Scientist: An arginine stands on a loop at this site on bacterial 8-oxo-dGTP diphosphatase, the target for our nanobody.

The target sequence is: MNEHPHYLVAAGLIWRTDGQVLISRRLDSSAHAGCWELPGGKVEEGETVSQALVREIQEELAVVIEAGTEFNRVTHDYGSYTVTLVGLHARFIGGEPQALGVAEWRWIDPAEMLTFTFPPANTRLFEAKWNEQPQ

The starting binder is: DVQLVESGGGLVQAGGSLGLSCAASGTTASSYDMGWYRQAPGKQREMVATSESSGKINYADSAKGRFTISRDNAKNTVYLQMNSLKPEDTAVYYCNYIDWSGSDEANEYWGQGTQVTVSS

Predicted starting complex, target first:
């Protein structure tokens, strides 16, 4: 019996003080072309989920954030690996977003969130209560 | 698109050794993992060894102590040195490439596979 690798992935719901949230469009790669996602990435060895989120956002978007509480997590088996995607609230601290590791970025009104197309795991994150801005 | 070119498979006697290599081309991701999986007839594909961009290496229990994965980042190439081969190691060995440029499903690519046959 063999075990496939399991990865932990952080996704950030990043709130600006005016109540808008930051979303990004995935780099143009195959099956998810045109899909948006909550920005984030893989949690590396030696990191907490919060630390990984802060690092990934800085690398991909040049934005400084303060990670907050978890609002949901989902586990998905992609056959050759499994992923636990952890959704965290976060507060925007500063920086002008730049598309360094994403195809595009956008500040949006959270009321518009579900008018964008997300991949399935991101979509499942929104099944929990997500749309109340934390303090 | 990423393309993977595998080499090194073949027929070998039990107790022997083989080295596999897999070169990735067309990668634009700044961070990616590579690895080796295998599939024997009538079985599901299983992980053998992975080499993460961070330097973390994972081995299946069946490979520990006998197989060594290594990586040359300058050539985008991963290697699998297989020693003390047994008939149960007979399988098609597949190169795997996975990049993590997002917060959802990874971008995953597979080679066409190379046959390894270990005779008793």
């Amino acid at each position: 019996m063999n075990e496939h690798p399991h990865y932990l992935v952080a996704a950030g719901l990043i709130w600006r003080t005016d109540g808008q949230v930051l979303i990004s469009r995935r780099l143009d790669s195959s099956a998810h072309a045109g899909c948006w996602e909550l920005p984030g990435g893989k949690v590396e060895e030696g990191e907490t989920v919060s630390q990984a989120l802060v690092r990934e956002i800085q690398e991909e978007l040049a934005v400084v954030i303060e990670a907050g509480t978890e609002f949901n997590r989902v586990t998905h088996d992609y056959g050759s690996y499994t992923v636990t995607l952890v959704g965290l609230h976060a507060r925007f601290i500063g920086g002008e977003p730049q598309a360094l590791g994403v195809a595009e970025w956008r500040w949006i009104d959270p009321a518009e969130m579900l008018t964008f197309t997300f991949p399935p795991a991101n979509t499942r994150l929104f099944e929990a209560k997500w749309n109340e801005q934390p303090q | 698109d990423v393309q993977l070119v595998e080499s090194g498979g073949g027929l070998v006697q039990a107790g022997g050794s083989l080295g596999l290599s897999c070169a990735a081309s067309g990668t634009t991701a700044s961070s990616y993992d590579m690895g080796w999986y295998r599939q024997a007839p009538g079985k599901q594909r299983e992980m053998v060894a992975t080499s993460e961009s961070s330097g973390k290496i994972n081995y299946a229990d069946s490979a520990k102590g006998r197989f060594t994965i290594s990586r040359d980042n300058a050539k985008n190439t991963v290697y699998l040195q297989m020693n003390s081969l047994k008939p149960e190691d007979t399988a098609v060995y597949y190169c795997n490439y996975i990049d993590w440029s997002g917060s959802d499903e990874a971008n995953e690519y597979w080679g066409q596979g190379t046959q390894v046959t270990v005779s008793s």

Colleague: Every structure and outcome here is computed, not measured. Numbering runs sequentially along each chain, without an antibody scheme.

Scientist: What happens when the binder takes p.Glu52Tyr and p.Glu108Thr?

Colleague: In CDR2, Glu52 forms a salt bridge with target Lys42, near like-charged Glu44. In CDR3, Glu108 hydrogen-bonds to target Ser80 and rests against Tyr81. Predicted binding is greatly reduced, and no reliable pose emerges. Losing those polar contacts may be responsible, but neither edit can be singled out.

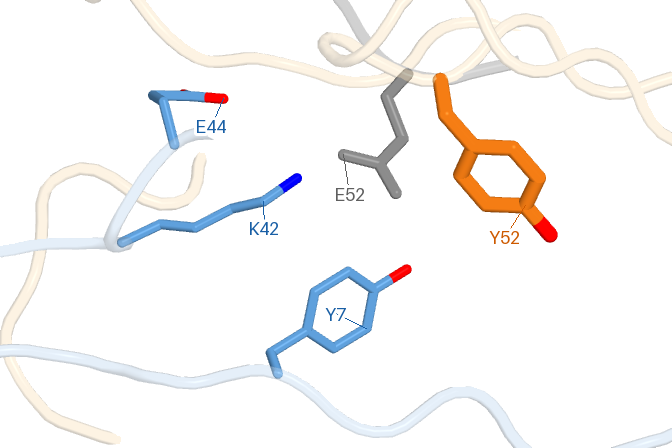
Binder p.Glu52Tyr, with the old side chain gray, the new one orange, and target Tyr7, Lys42 and Glu44 blue. The close-ups each come from a single predicted structure, whose polar contacts are dashed; the discussion ignores those that don't recur across predictions.

Scientist: And p.Asn58Gln?

Colleague: Asn58, in CDR2, has no lasting target contact. The edit comes out ahead in the prediction and enters the parent sequence. Gln58 grazes target His4 and Pro5, and binder Thr50 now meets that proline. Extra reach may help, though such light contacts explain little.

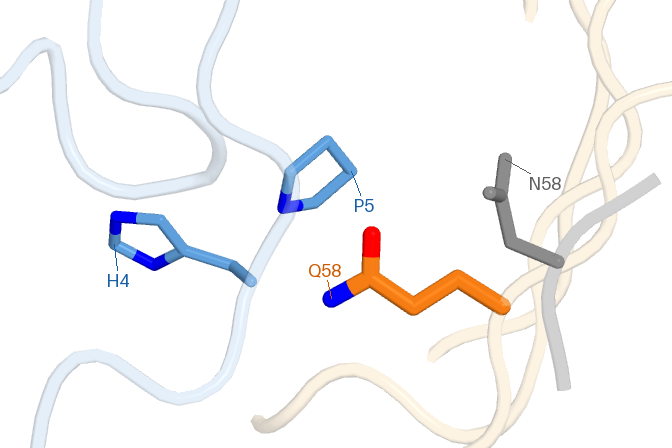
Binder p.Asn58Gln beside target His4 and Pro5.

Scientist: What about p.Glu105Pro in CDR3?

Colleague: Glu105 lies against target His32 and Tyr78, hydrogen-bonding to His32 and, through its backbone, Arg26. The variant is expected to be a much weaker binder. Proline instead touches target Val9 and Val83, suggesting that its rigid ring redirects the loop.

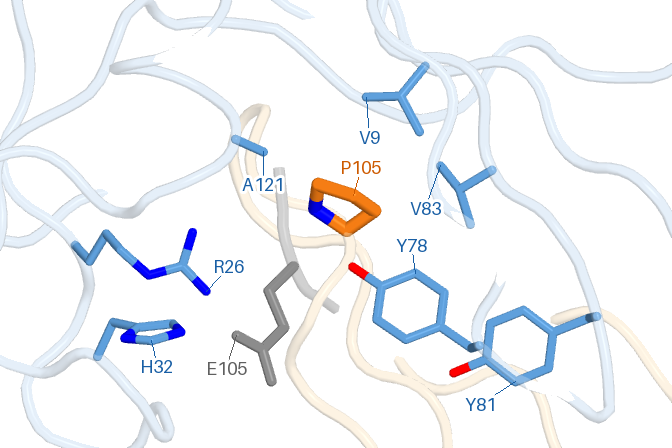
Binder p.Glu105Pro with target Val9, Arg26, His32, Tyr78 and Val83.

Scientist: How does p.Tyr109Trp fare?

Colleague: Tyr109, in CDR3, only brushes target Ser29. Predicted binding is essentially unchanged, so the parent sequence stays. Tryptophan finds no steady partner, so its larger ring probably adds little.

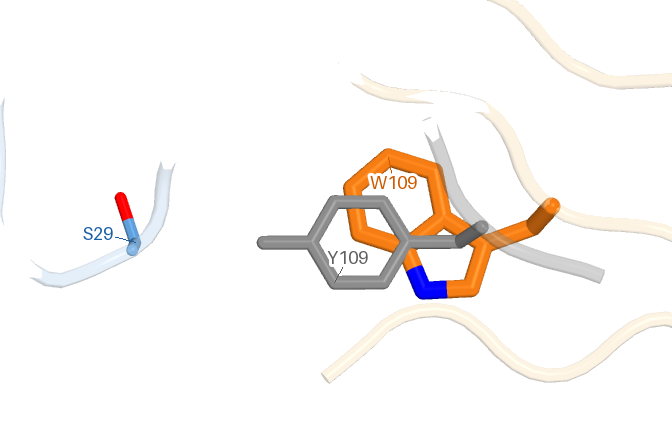
Binder p.Tyr109Trp with target Ser29.

Scientist: What does p.Trp100Phe do?

Colleague: Trp100, in CDR3, nestles among target Tyr7, Val9, Lys42, Tyr81 and Val83. Predicted binding is improved, and the edit is kept. Phenylalanine retains all those neighbours except Tyr81, while binder Ile98 gains contact with target Tyr7. A smaller ring may fit this largely hydrophobic patch more comfortably.

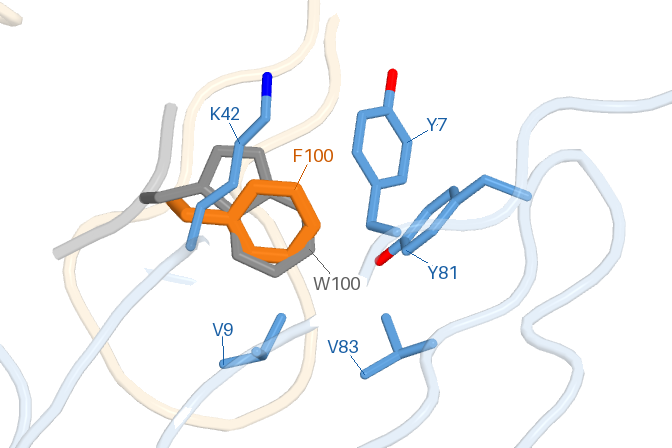
Binder p.Trp100Phe among target Tyr7, Val9, Lys42, Tyr81 and Val83.

Scientist: And a step combining p.Ser54Leu and p.Ser103Trp?

Colleague: Ser54, in CDR2, skims target Glu45. Ser103, in CDR3, sits against target Ala11 and Gly40, hydrogen-bonding to Glu37, Asn122 and the Leu38 backbone. The pair falls far behind in the prediction, with no dependable pose. Tryptophan plausibly overfills that pocket, though its effect isn't isolated.

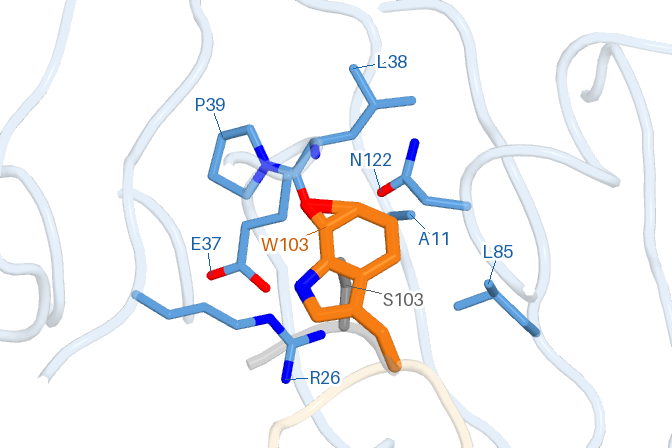
Binder p.Ser103Trp with target Ala11, Glu37, Leu38 and Asn122.

Scientist: What about p.Asp33Tyr with p.Glu108His?

Colleague: Asp33, in CDR1, pairs with target Lys42 and hydrogen-bonds to Tyr7; binder Glu108 engages target Ser80 and Tyr81. Predicted binding is sharply reduced. Tyr33 still touches both old partners, and His108 touches target Tyr81, but the salt bridge and both hydrogen bonds disappear. Packing apparently cannot replace them.

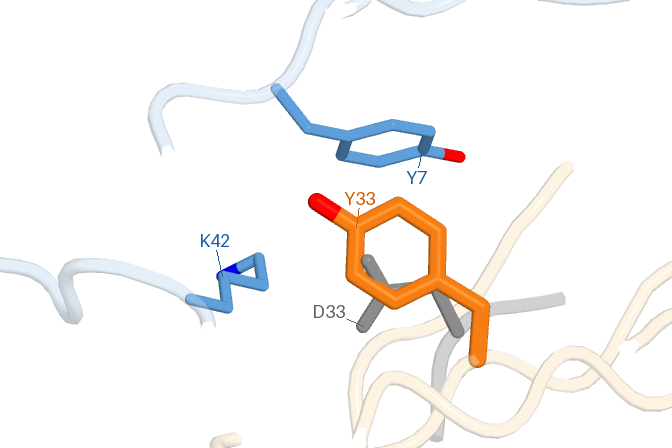
Binder p.Asp33Tyr beside target Tyr7 and Lys42.

Scientist: And p.Ile98Leu with p.Tyr109Arg?

Colleague: In CDR3, Ile98 leans on target Tyr7 and Tyr81, while Tyr109 grazes target Ser29. The prediction is about level, so neither edit is kept. Both replacements preserve those contacts, which may be why little changes.

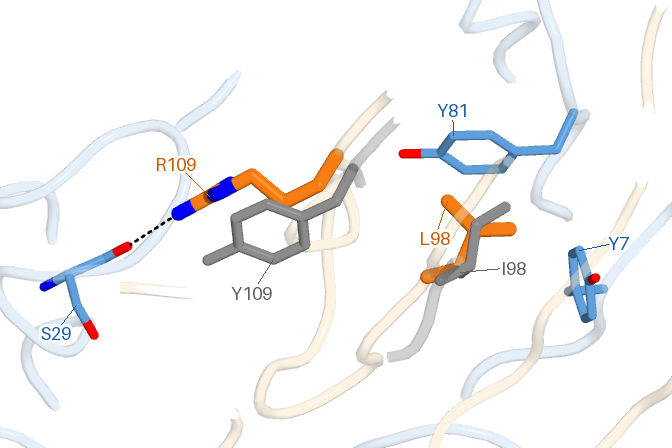
Binder p.Ile98Leu and p.Tyr109Arg with target Tyr7, Ser29 and Tyr81.

Scientist: What comes of p.Ser101Gln plus p.Glu105Leu?

Colleague: Ser101, in CDR3, lightly touches target residues including Leu27 and Ser30, and Glu105 hydrogen-bonds to target His32. A much weaker binder is expected. Gln101 makes a backbone hydrogen bond to target Arg26, while Leu105 lies against target His32 without bonding. That missing bond may matter, as may binder Glu52's lost salt bridge.

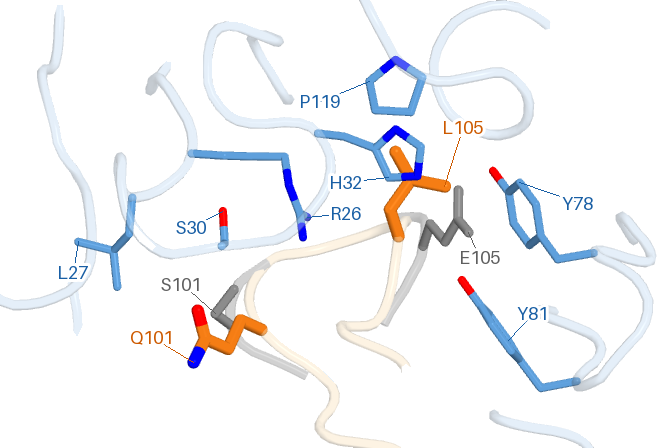
Binder p.Glu105Leu and p.Ser101Gln with target Arg26, Ser30, His32 and Tyr78.

Scientist: And p.Ser101Asp plus p.Ser103Thr?

Colleague: Ser101 has only those glancing contacts, while Ser103 occupies the pocket by target Glu37. This step comes out ahead in the prediction, and both edits join the parent sequence. Asp101 forms a salt bridge with target Arg26, hydrogen-bonds to Ser30 and touches Leu27. Thr103 keeps serine's hydrogen bonds and adds contact with target Val9 and Pro39. The complementary charge, the extra methyl group or both could account for it.

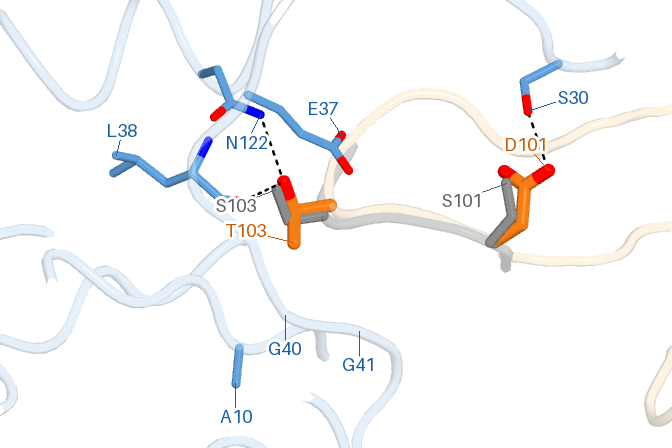
Binder p.Ser103Thr and p.Ser101Asp with target Ser30, Glu37, Leu38 and Asn122.

Scientist: What does p.Glu105Pro do in this background?

Colleague: Glu105 still bonds to target His32, and its backbone to Arg26 and Tyr78. Predicted binding is greatly reduced. Proline stays against target His32 and Tyr78 but hydrogen-bonds to neither, presumably because it lacks both a carboxylate and a backbone NH.

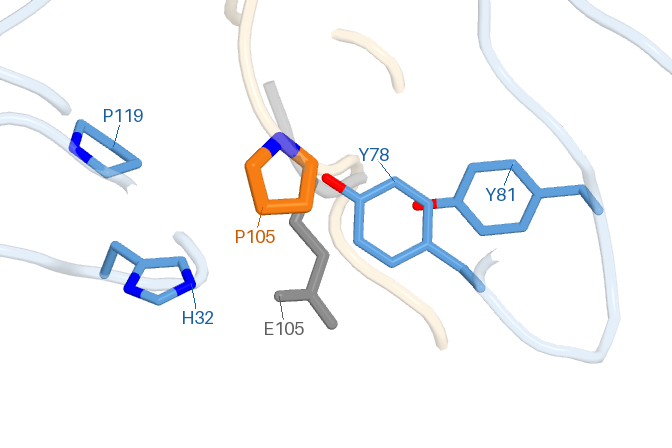
Binder p.Glu105Pro with target His32, Tyr78, Tyr81 and Pro119.

Scientist: How about p.Gly102Leu?

Colleague: Gly102, in CDR3, skims target Val9, Arg26, Glu37, Gly40 and Gly41. The variant lands far behind in the prediction and cannot be placed with confidence. There is probably no room for a bulky side chain.

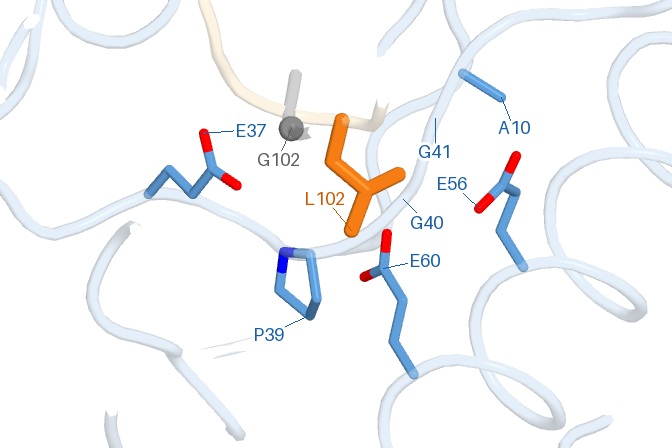
Binder p.Gly102Leu, laid onto the parent's pose, with target Glu37, Pro39, Gly40 and Gly41.

Scientist: And p.Gln58Phe with p.Glu105Tyr?

Colleague: Gln58 brushes target His4 and Pro5, and Glu105 holds target His32. This variant is expected to be a far weaker binder. Phe58 merely grazes target Glu3. Tyr105 spreads onto target Cys35, Pro119 and Pro120 but loses the His32 hydrogen bond, and both salt bridges to target Lys42 vanish. Broader contact seemingly fails to compensate, though either edit could contribute.

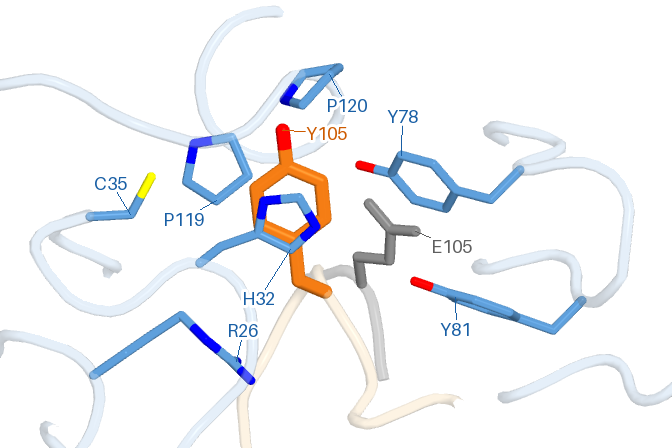
Binder p.Glu105Tyr with target His32, Cys35, Tyr78, Pro119 and Pro120.

Scientist: What follows from p.Gly102Arg and p.Tyr109Thr?

Colleague: Gly102 passes close to target Arg26, and Tyr109 to target Ser29. Predicted binding is heavily reduced. Arg102 presses its positive charge against target Arg26, binder Asp101 loses its salt bridge there, and Thr109 has no steady contact. Crowding and repulsion are plausible causes, but threonine may share the blame.

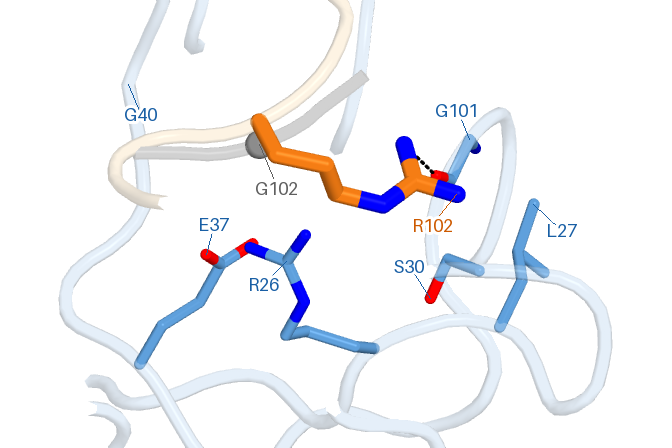
Binder p.Gly102Arg with target Arg26, Leu27, Ser30 and Glu37.

Scientist: And p.Glu105Gly?

Colleague: Glu105 engages target Arg26, His32 and Tyr78. Glycine comes out far behind in the prediction. Only its backbone bond to target Tyr78 survives, suggesting that the glutamate side chain helps seat the loop.

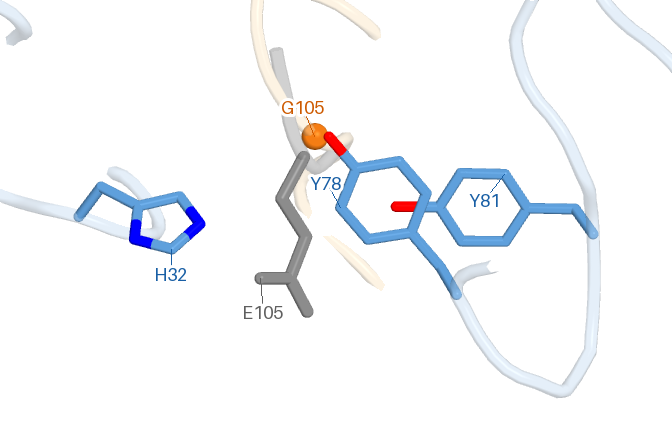
Binder p.Glu105Gly with target His32, Tyr78 and Tyr81.

Scientist: What about p.Ala106Thr?

Colleague: Ala106, in CDR3, touches target Tyr81 and hydrogen-bonds to it through the backbone. The expectation is a much weaker binder. Threonine also touches and bonds to that tyrosine, but binder Phe100 loses target Val83 and Tyr81, a contact it has regained in the parent sequence. The branched side chain may disturb neighbouring packing.

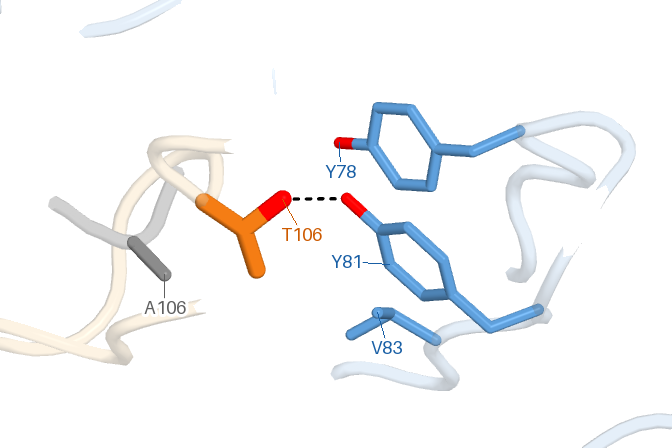
Binder p.Ala106Thr with target Tyr78, Tyr81 and Val83.

Scientist: How does p.Thr103Asp fare?

Colleague: Thr103 fills its pocket, bonding to target Glu37, Leu38 and Asn122. Predicted binding is severely reduced. Asp103 sits near like-charged target Glu37 and pairs with Arg26, which binder Asp101 loses. Repulsion probably drives it from the pocket.

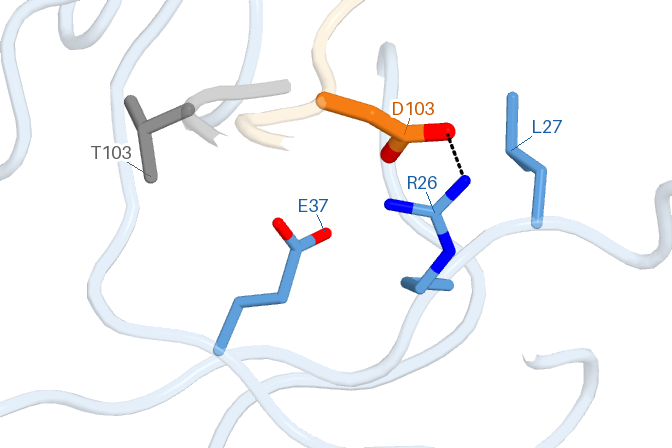
Binder p.Thr103Asp, with the old binder laid onto the new pose, beside target Arg26, Leu27 and Glu37.

Scientist: And p.Tyr109Asn?

Colleague: Tyr109 has just its faint contact with target Ser29. The edit comes out far behind in the prediction. Asparagine has no stable partner, and binder Glu105 loses its backbone bond to target Tyr78. Direct contacts don't explain so large a drop. Since tryptophan and arginine are tolerated, a large side chain may support the loop's shape.

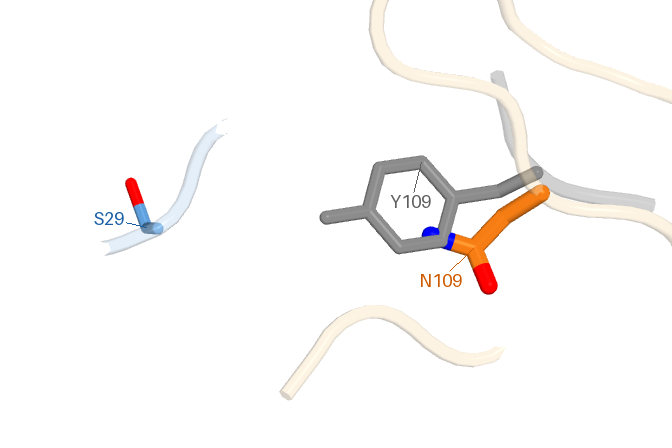
Binder p.Tyr109Asn with target Ser29.

Scientist: Which design is best overall?

Colleague: The one carrying p.Asn58Gln, p.Trp100Phe, p.Ser101Asp and p.Ser103Thr. Its interface is confidently modelled, and it is expected to be a much stronger binder than the starting design.

Its sequence is: DVQLVESGGGLVQAGGSLGLSCAASGTTASSYDMGWYRQAPGKQREMVATSESSGKIQYADSAKGRFTISRDNAKNTVYLQMNSLKPEDTAVYYCNYIDFDGTDEANEYWGQGTQVTVSS

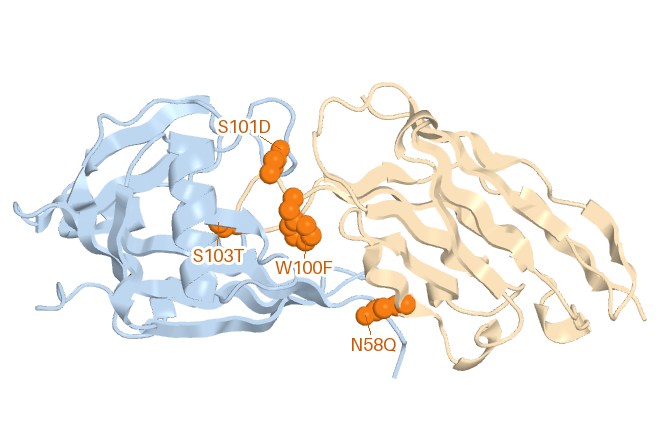
The final complex, with the target pale blue, the binder pale orange and the changed side chains as orange spheres.

Scientist: So what does this target want from a binder?

Colleague: The predictions favor a closely fitted CDR3. Phe100 covers the hydrophobic patch, Gly102 passes through a tight space, and small Ala106 sits against target Tyr81. Asp101 and Thr103 are favored as a pair, offering an acid to target Arg26 and a small, neutral hydroxyl side chain to the Glu37 pocket. Binder Asp104, never edited, hydrogen-bonds to target Tyr78 and Asn122, while Glu105 holds target His32 and outperforms every variant replacing it.

Around that core, they favor keeping acidic Asp33 and Glu52 by target Lys42, Glu108 by target Ser80, glutamine at binder position 58 and something large at 109. They argue against bulk at 102, a larger branched residue at 106, negative charge or probably a large ring at 103, and trading polar bonds for extra packing.